A nanobody against a molybdenum cofactor guanylyltransferase

One arginine stood out at this site, a positive charge just a helical turn from a pair of glutamates. It belonged to the target, a probable bacterial molybdenum cofactor guanylyltransferase, and the binder facing it was a nanobody. All structures and changes in binding described here were computed, and none was measured.

Target: MKEFGTAVILAGGKSSRMGFDKQLLKINERRLIDSLRRKLKKLFDEIIVVTNKSEYYLGFSDKITKDIIVGKGPLSGIHAGLTVANSHYVYFIACDMPNINLDYIQYMKSQIEGANVKACVTKYGEWIEPFNAFYSKGIIEDIEEHLTQNRRSVNSLLSKLKVHYIEEEKAREFSPNWDMFLNLNTKEELYDYLKTINSQN

Starting nanobody: QVQLVESGGGLVQAGGSLRLSCAASGSLFDFPEVGWYRQAPGKQRDFLAVIKRSGRTIYADSVKGRFTISRDNAKNTAYLQMNSLKVEDTAVYYCAAIELSNRRRRYWGQGTQVTVSS

Co-folded model of the target and the binder:
Amino acid sequence: MKEFGTAVILAGGKSSRMGFDKQLLKINERRLIDSLRRKLKKLFDEIIVVTNKSEYYLGFSDKITKDIIVGKGPLSGIHAGLTVANSHYVYFIACDMPNINLDYIQYMKSQIEGANVKACVTKYGEWIEPFNAFYSKGIIEDIEEHLTQNRRSVNSLLSKLKVHYIEEEKAREFSPNWDMFLNLNTKEELYDYLKTINSQN
Amino acid sequence: QVQLVESGGGLVQAGGSLRLSCAASGSLFDFPEVGWYRQAPGKQRDFLAVIKRSGRTIYADSVKGRFTISRDNAKNTAYLQMNSLKVEDTAVYYCAAIELSNRRRRYWGQGTQVTVSS
Repeated sequence: MKEFGTAVILAGGKSSRMGFDKQLLKINERRLIDSLRRKLKKLFDEIIVVTNKSEYYLGFSDKITKDIIVGKGPLSGIHAGLTVANSHYVYFIACDMPNINLDYIQYMKSQIEGANVKACVTKYGEWIEPFNAFYSKGIIEDIEEHLTQNRRSVNSLLSKLKVHYIEEEKAREFSPNWDMFLNLNTKEELYDYLKTINSQN
Repeated sequence: QVQLVESGGGLVQAGGSLRLSCAASGSLFDFPEVGWYRQAPGKQRDFLAVIKRSGRTIYADSVKGRFTISRDNAKNTAYLQMNSLKVEDTAVYYCAAIELSNRRRRYWGQGTQVTVSS
């Protein structure tokens, strides 16, 4: 089993605030998830999409899977992706995060290459960013136990484990505005994001 | 819904100082992070500084030693003290606050112009 090579896009969330499915979110006439896949293929040779809507991905060469432990929030999707992945460390991002940073992904890999950790996640003050992060297959049983106890918090799970944390100040060297962790949750956020990328062009 | 309003911008000579204020219509205490950003015409928006609810601060290298961020939760206001201003500090300055949530929601002010003349 390779140490690295797998990225997972988590596409299982509800989209109530936008009035449509976030998996169909488009920026400049291209689905955001398709743009994420294109960028991730520069660093990963296996892309997995975790979704309840496999019909949106007909004709894709990528693996499609769905939650195995249903309805337990972010950890359900992380568990599903880890279960089918062919790499020990697996990169996770949500389908509504438009600003992945390939240099930051490479930095995270360098911090955990050859290490024996359950995850690599970024600190944000007293919190953590659960997506735009690496999780190891070694965490699968820990997730299963946590969810069996009807607990869903990623932060509370990781606090008990050997995890490589990246400090906020370091992450801001890659993304000073914290944009690589931006989620698009509302039409107003999408509009503001579109204004930002148009001003950068 | 929270509104942020910046004030204190204006015209200043190079080498001078300004103090920017960011007043919130809701409680700034509810936000784990408040920050200052700026955008020159045709440029992307740049990070300057953030202050955490705890008082911990983080600065961009370009402004370390010249700018100081602070917050007064009782007055519901954040501040940016800008000293030793340079012509290249000319921009629209924005206050932002980040809501505590799983998805990190950011609220922006409308901006205040700072112009530094030589």

Numbering is sequential along each chain and follows no antibody scheme. At the start, the target's Arg172 formed a salt bridge with the nanobody's Glu33, while CDR3 reached toward the target's Tyr124, Trp127 and Asp179. Each mutant was made from, and compared with, the best design so far, called the baseline.

1. Glu33→Lys in CDR1, Arg56→His in CDR2 and Arg104→Tyr in CDR3 were predicted to weaken binding greatly. The mutant could not be placed reliably on the target. Lys33 reversed the charge that had paired with target Arg172, and Tyr104 could not replace the salt bridge to target Glu129. Either loss may have mattered.

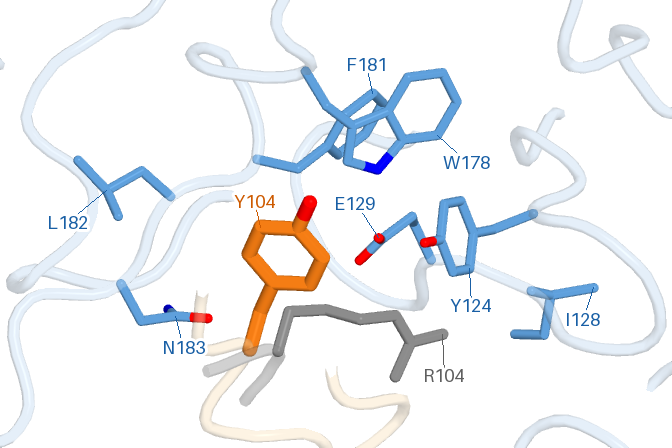
Arg104→Tyr is overlaid on the earlier pose near Tyr124 and Glu129, with the old side chain gray, the new one orange and target residues blue. The close-ups each come from a single predicted structure, whose polar contacts are dashed; some don't hold up in repeat predictions, and the text doesn't count them.

2. With Glu33→Phe, Ile58→Thr and Arg103→Tyr, the nanobody was expected to be a weaker binder. Its position was again uncertain. The mutations removed the charges that had paired with target Arg172 and Asp96, and shortened the CDR2 side chain lying against the target's Arg172 helix.

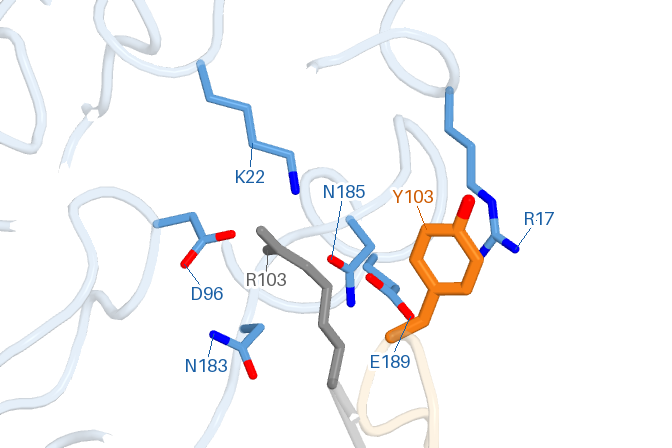
Arg103→Tyr is overlaid on the earlier pose near target Lys22, Asp96 and Asn185.

3. Leu100→Phe, Asn102→Asp and Arg104→Pro, all in CDR3, were predicted to stabilize the complex, and this mutant became the baseline. The nanobody shifted. Where Leu100 had met target Trp127, Phe100 also reached Tyr124 and Glu129. Pro104 gave up the salt bridge to target Glu129 but rested against that residue and Leu182, while Asp102 had no lasting contact. A larger ring and a stiffer loop may have suited this partly aromatic surface, though their effects were not separated.

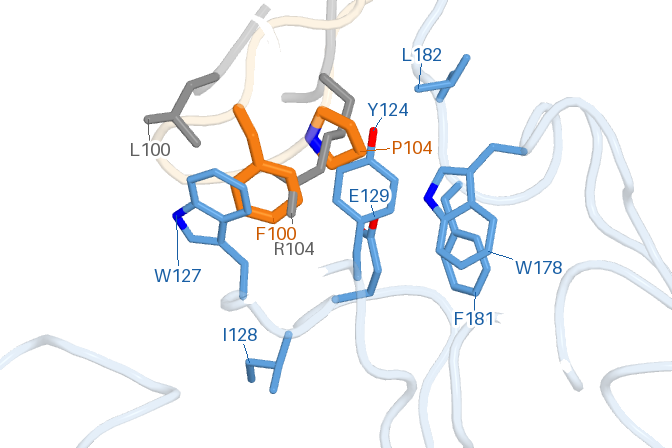
Arg104→Pro and Leu100→Phe are shown with target Tyr124, Trp127, Glu129 and Leu182.

4. Phe31→Ile in CDR1 and Lys52→Thr in CDR2 were predicted to strengthen binding, and both were carried forward. Residue 31 made no consistent contact in either form. Lys52 had paired with target Glu168 but also sat near the like charge of Arg172. Thr52 simply leaned on that arginine, so relieving repulsion may have been worth a salt bridge. The nanobody's Tyr37 gained a hydrogen bond to target Asn177, and Phe100 traded target Trp127 for Trp178.

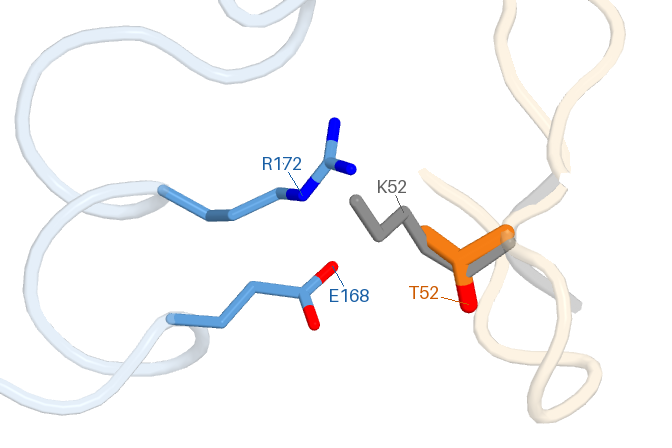
Lys52→Thr is shown with target Glu168 and Arg172, the old binder overlaid on the new pose.

5. Leu28→Ile and Asp30→Ser in CDR1 were predicted to be harmless but no real help, so the baseline stayed. Neither position engaged the target consistently, before or after.

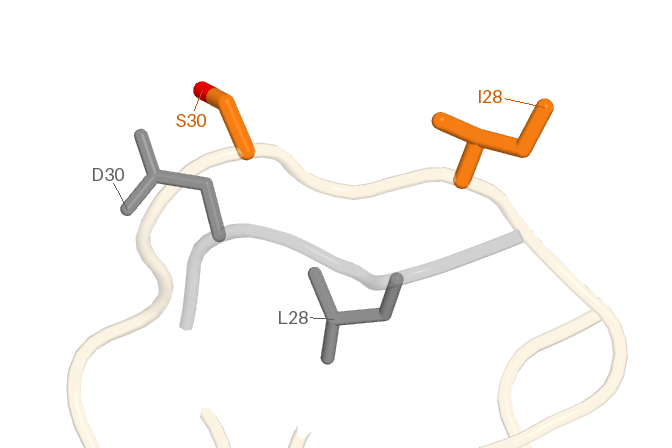
Leu28→Ile and Asp30→Ser are shown, with no target residue close enough to draw.

6. Thr52→Val, Arg56→Asn and Ser101→Ala were predicted to be harmful. Val52 still lay against target Arg172, and residue 56 remained at the fringe. Ala101 only grazed target Trp127, where serine had made firmer contact, and the nanobody's Asp102 and Pro104 lost target Pro130 and Phe181. CDR3 may have sat less snugly.

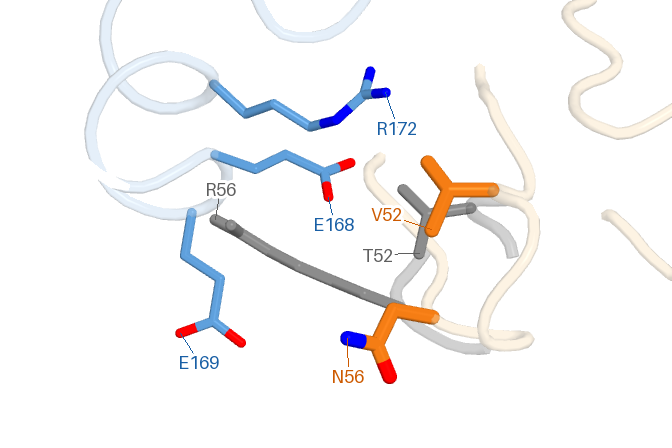
Thr52→Val and Arg56→Asn are shown with target Glu168, Glu169 and Arg172.

7. The mutant carrying Val50→Met, Phe100→Tyr and Ser101→Leu was expected to be a weaker binder. The pose moved. Tyr100 hydrogen-bonded to the backbone of target Tyr124 and lay against Trp127 instead of Trp178, while Met50 and Leu101 made only glancing contacts. The nanobody's Ile58 left target Arg172 and Pro176, and its Tyr37 switched from Asn177 to Arg172. The new hydrogen bonds apparently did not repay the lost packing.

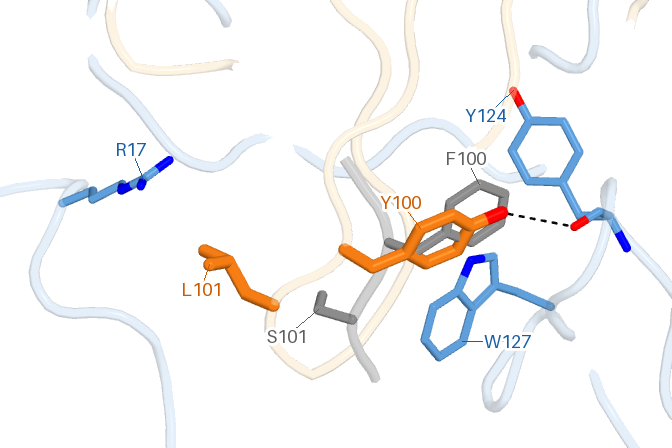
Phe100→Tyr and Ser101→Leu are shown with target Arg17, Tyr124 and Trp127, the old binder overlaid on the new pose.

8. Thr52→Asn and Arg53→Gly in CDR2 were predicted to destabilize the complex. Asn52 left target Arg172 to touch Tyr124 and hydrogen-bond to Glu168. Gly53, with no side chain, nearly lost the contact that arginine had made with target Tyr124, and it may also have loosened the loop.

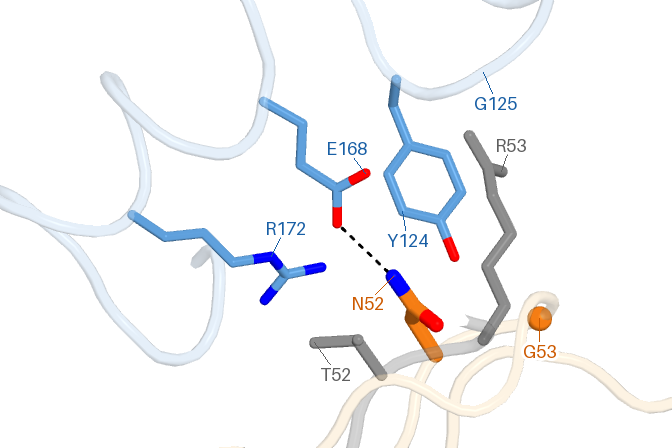
Thr52→Asn and Arg53→Gly are shown with target Tyr124, Glu168 and Arg172.

9. Arg53→Tyr and, in CDR3, Ile98→Tyr were predicted to weaken binding. Tyr53 stayed against target Tyr124 and added a hydrogen bond through its own backbone. Tyr98 exchanged target Leu182 for Trp178 and a hydrogen bond to Glu129. The framework gained contacts too, but residues 101 to 103 of CDR3 lost target Trp127, Pro130 and Asp96. The extra bulk may have displaced the loop.

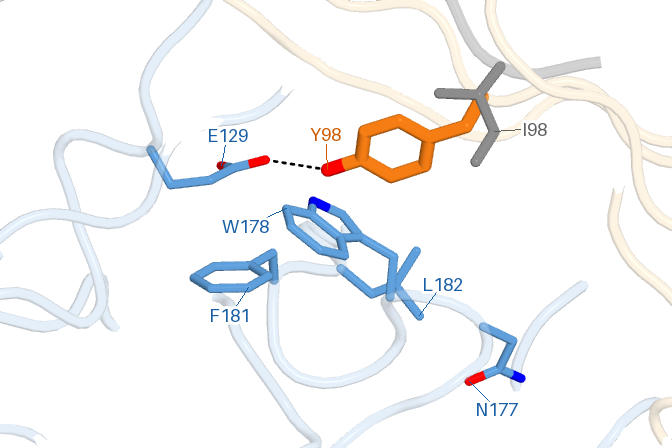
Ile98→Tyr is shown with target Glu129, Trp178 and Leu182.

10. Glu33→Asp, Asp102→Asn and Pro104→Val were predicted to be very harmful. No dependable binding mode emerged. In the baseline, Asp102 had touched target Pro130, and Pro104 had nestled against target Glu129, Phe181 and Leu182, its backbone hydrogen-bonded to Asn183. Valine is also nonpolar, but it lacks the ring that may have held this turn in shape.

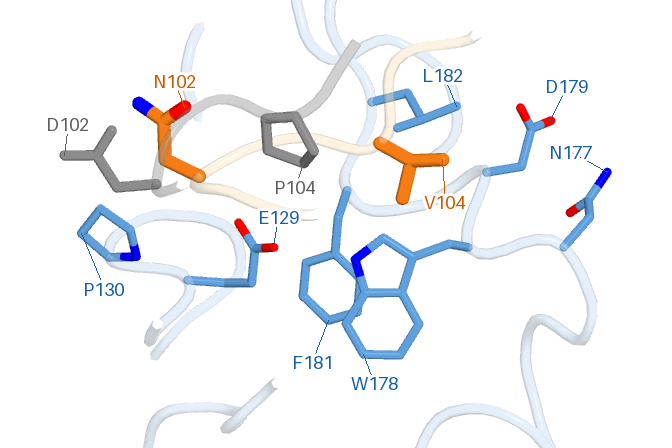
Pro104→Val and Asp102→Asn are overlaid on the earlier pose near target Glu129, Pro130, Phe181 and Leu182.

11. Pairing Glu33→Asp with Arg53→Leu was expected to give a weaker binder. Asp33 kept the salt bridge to target Arg172, so the shorter acid could still reach. Leu53 lost target Tyr124, and CDR3 lost its contacts with target Trp127, Pro130 and Phe131. The contacts pointed more toward position 53 than 33, without proving it.

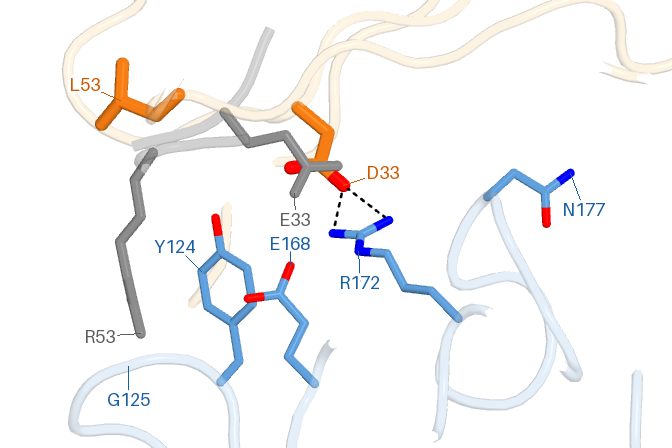
Glu33→Asp and Arg53→Leu are shown with target Tyr124, Glu168 and Arg172.

12. Arg53→Trp, Asp102→Leu and Arg103→Trp were predicted to destabilize the complex severely. Trp53 retained target Tyr124, Leu102 added Pro74 to Pro130, and Trp103 lay against Phe131 and Asn183. However, the salt bridge to target Asp96 was gone, as were Ser101's contact with target Trp127 and Pro104's with target Glu129. Large nonpolar groups may have been poor substitutes for charges on this acidic site.

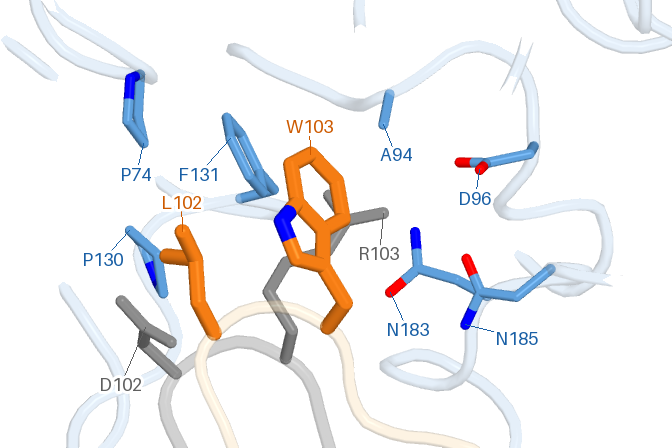
Arg103→Trp and Asp102→Leu are shown with target Pro74, Asp96, Pro130 and Phe131.

13. With Arg53→Gln, Ile58→Thr and Arg106→Asn, the nanobody was expected to be a much weaker binder. Its placement was unresolved. Arg106 in CDR3 had paired with target Asp179, hydrogen-bonded to the backbone of Asn177 and lain along Leu182. Asparagine, short and neutral, was unlikely to do all that, though the CDR2 mutations may also have contributed.

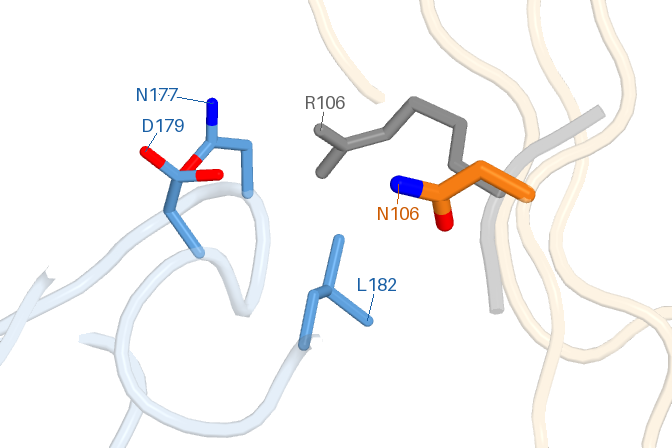
Arg106→Asn is overlaid on the earlier pose near target Asn177, Asp179 and Leu182.

14. Pro32→Ala in CDR1 and Phe100→Leu were predicted to be harmful. Ala32 lost a marginal contact with target Tyr124. Leu100 kept Tyr124 but no longer reached target Trp178, which Pro104 touched instead, and Arg106 lost its hydrogen bond to target Asn177. Leucine seemed too small to span the target's two rings.

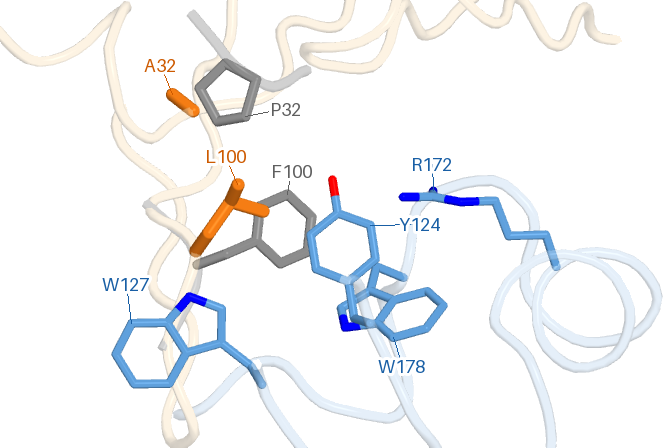
Phe100→Leu and Pro32→Ala are shown with target Tyr124, Trp127 and Trp178.

15. For Arg103→Lys with Arg106→Pro, a large weakening of binding was predicted. The mutant had no trustworthy pose. Lys103 preserved the charge that had paired with target Asp96, whereas Pro106 had neither the charge nor the reach for target Asp179, making it the likelier cause.

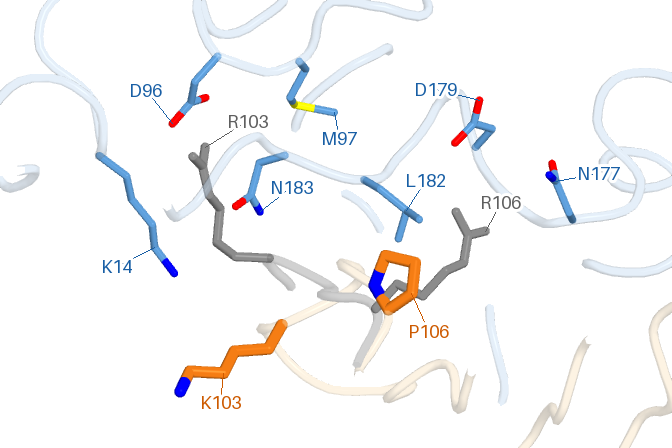
Arg103→Lys and Arg106→Pro are overlaid on the earlier pose near target Asp96, Asn177 and Asp179.

16. Arg53→Ser and Ser101→Asn were predicted to destabilize the complex. Ser53 only brushed target Tyr124, and Asn101 did the same with target Trp127. The following CDR3 residues lost target Pro130, Phe131 and Glu129. Both new side chains could form hydrogen bonds, but neither found a target partner to offset the looser fit.

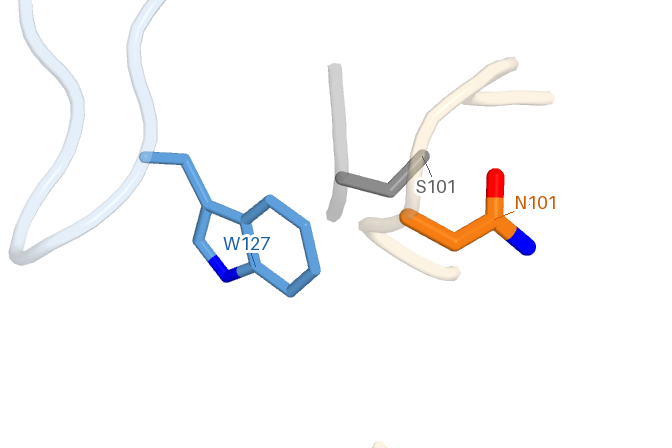
Ser101→Asn is shown with target Trp127.

17. Glu33→Leu, Phe100→Ile and Arg106→Tyr were expected to make a far weaker binder. No convincing complex was obtained. The mutations removed the charged partners of target Arg172 and Asp179, along with the ring that had spanned target Tyr124 and Trp178, so the blame could not be assigned.

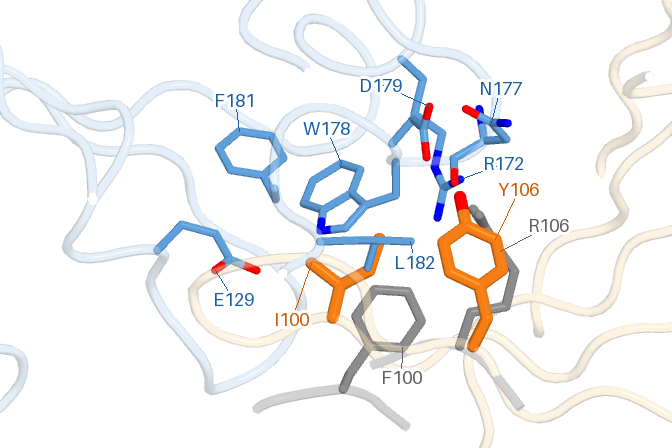
Phe100→Ile and Arg106→Tyr are overlaid on the earlier pose near target Trp178, Asp179 and Leu182.

18. Asp30→Ser and, in CDR3, Glu99→Leu were predicted to strengthen binding greatly, and both were kept. Neither position had a persistent target contact before or after, so direct contacts did not explain the gain. The pose shifted, bringing framework Gln39 and Arg45 into hydrogen bonds with the backbone of target Lys195 and Thr196, while CDR3 rearranged its contacts. Shedding negative charge may have helped against an acidic surface. Asp30→Ser had changed little alongside Leu28→Ile, which suggested a role for Leu99, although it was never tried alone.

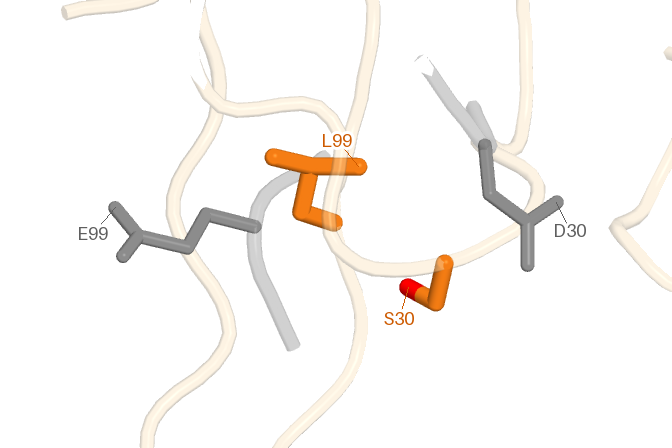
Asp30→Ser and Glu99→Leu are shown, the old binder overlaid on the new pose, with no target residue close enough to draw.

That mutant was the best overall, with a confidently modelled interface and much stronger predicted binding than the start. It carried Asp30→Ser, Phe31→Ile, Lys52→Thr, Glu99→Leu, Leu100→Phe, Asn102→Asp and Arg104→Pro.

Final nanobody: QVQLVESGGGLVQAGGSLRLSCAASGSLFSIPEVGWYRQAPGKQRDFLAVITRSGRTIYADSVKGRFTISRDNAKNTAYLQMNSLKVEDTAVYYCAAILFSDRPRRYWGQGTQVTVSS

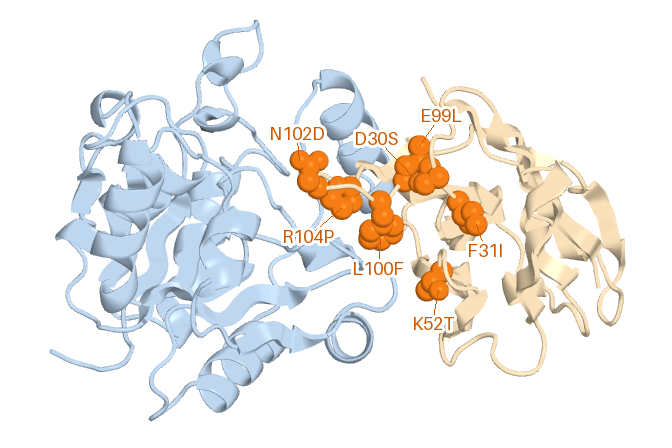
The final complex is shown with the target pale blue, the binder pale orange and the side chains that differ from the start as orange spheres.

Although the mutations always came in groups, the predictions favored a consistent chemistry. Around target Arg172, they favored an acid at nanobody position 33, a small neutral threonine at 52 and isoleucine at 58. The target's acids were best met by arginines: in the final model, Arg53 paired with Glu168, Arg105 with Glu188 and Glu189, and Arg106 with Asp179. Target Tyr124 and Trp178 suited phenylalanine at 100, followed in the loop by a small serine at 101 and proline at 104. The framework completed the interface, with Tyr37 and Phe47 at target Asn177, and Gln39, Arg45 and Trp108 along the helix bearing target Asp192 to Thr196.

The predictions argued against removing the acid at 33, replacing Arg53, Arg106 or Phe100, and crowding CDR3 with bulky residues at 98 or 101 to 103. They also favored dropping the acids at 30 and 99 together, where the nanobody had no charged partner on the target.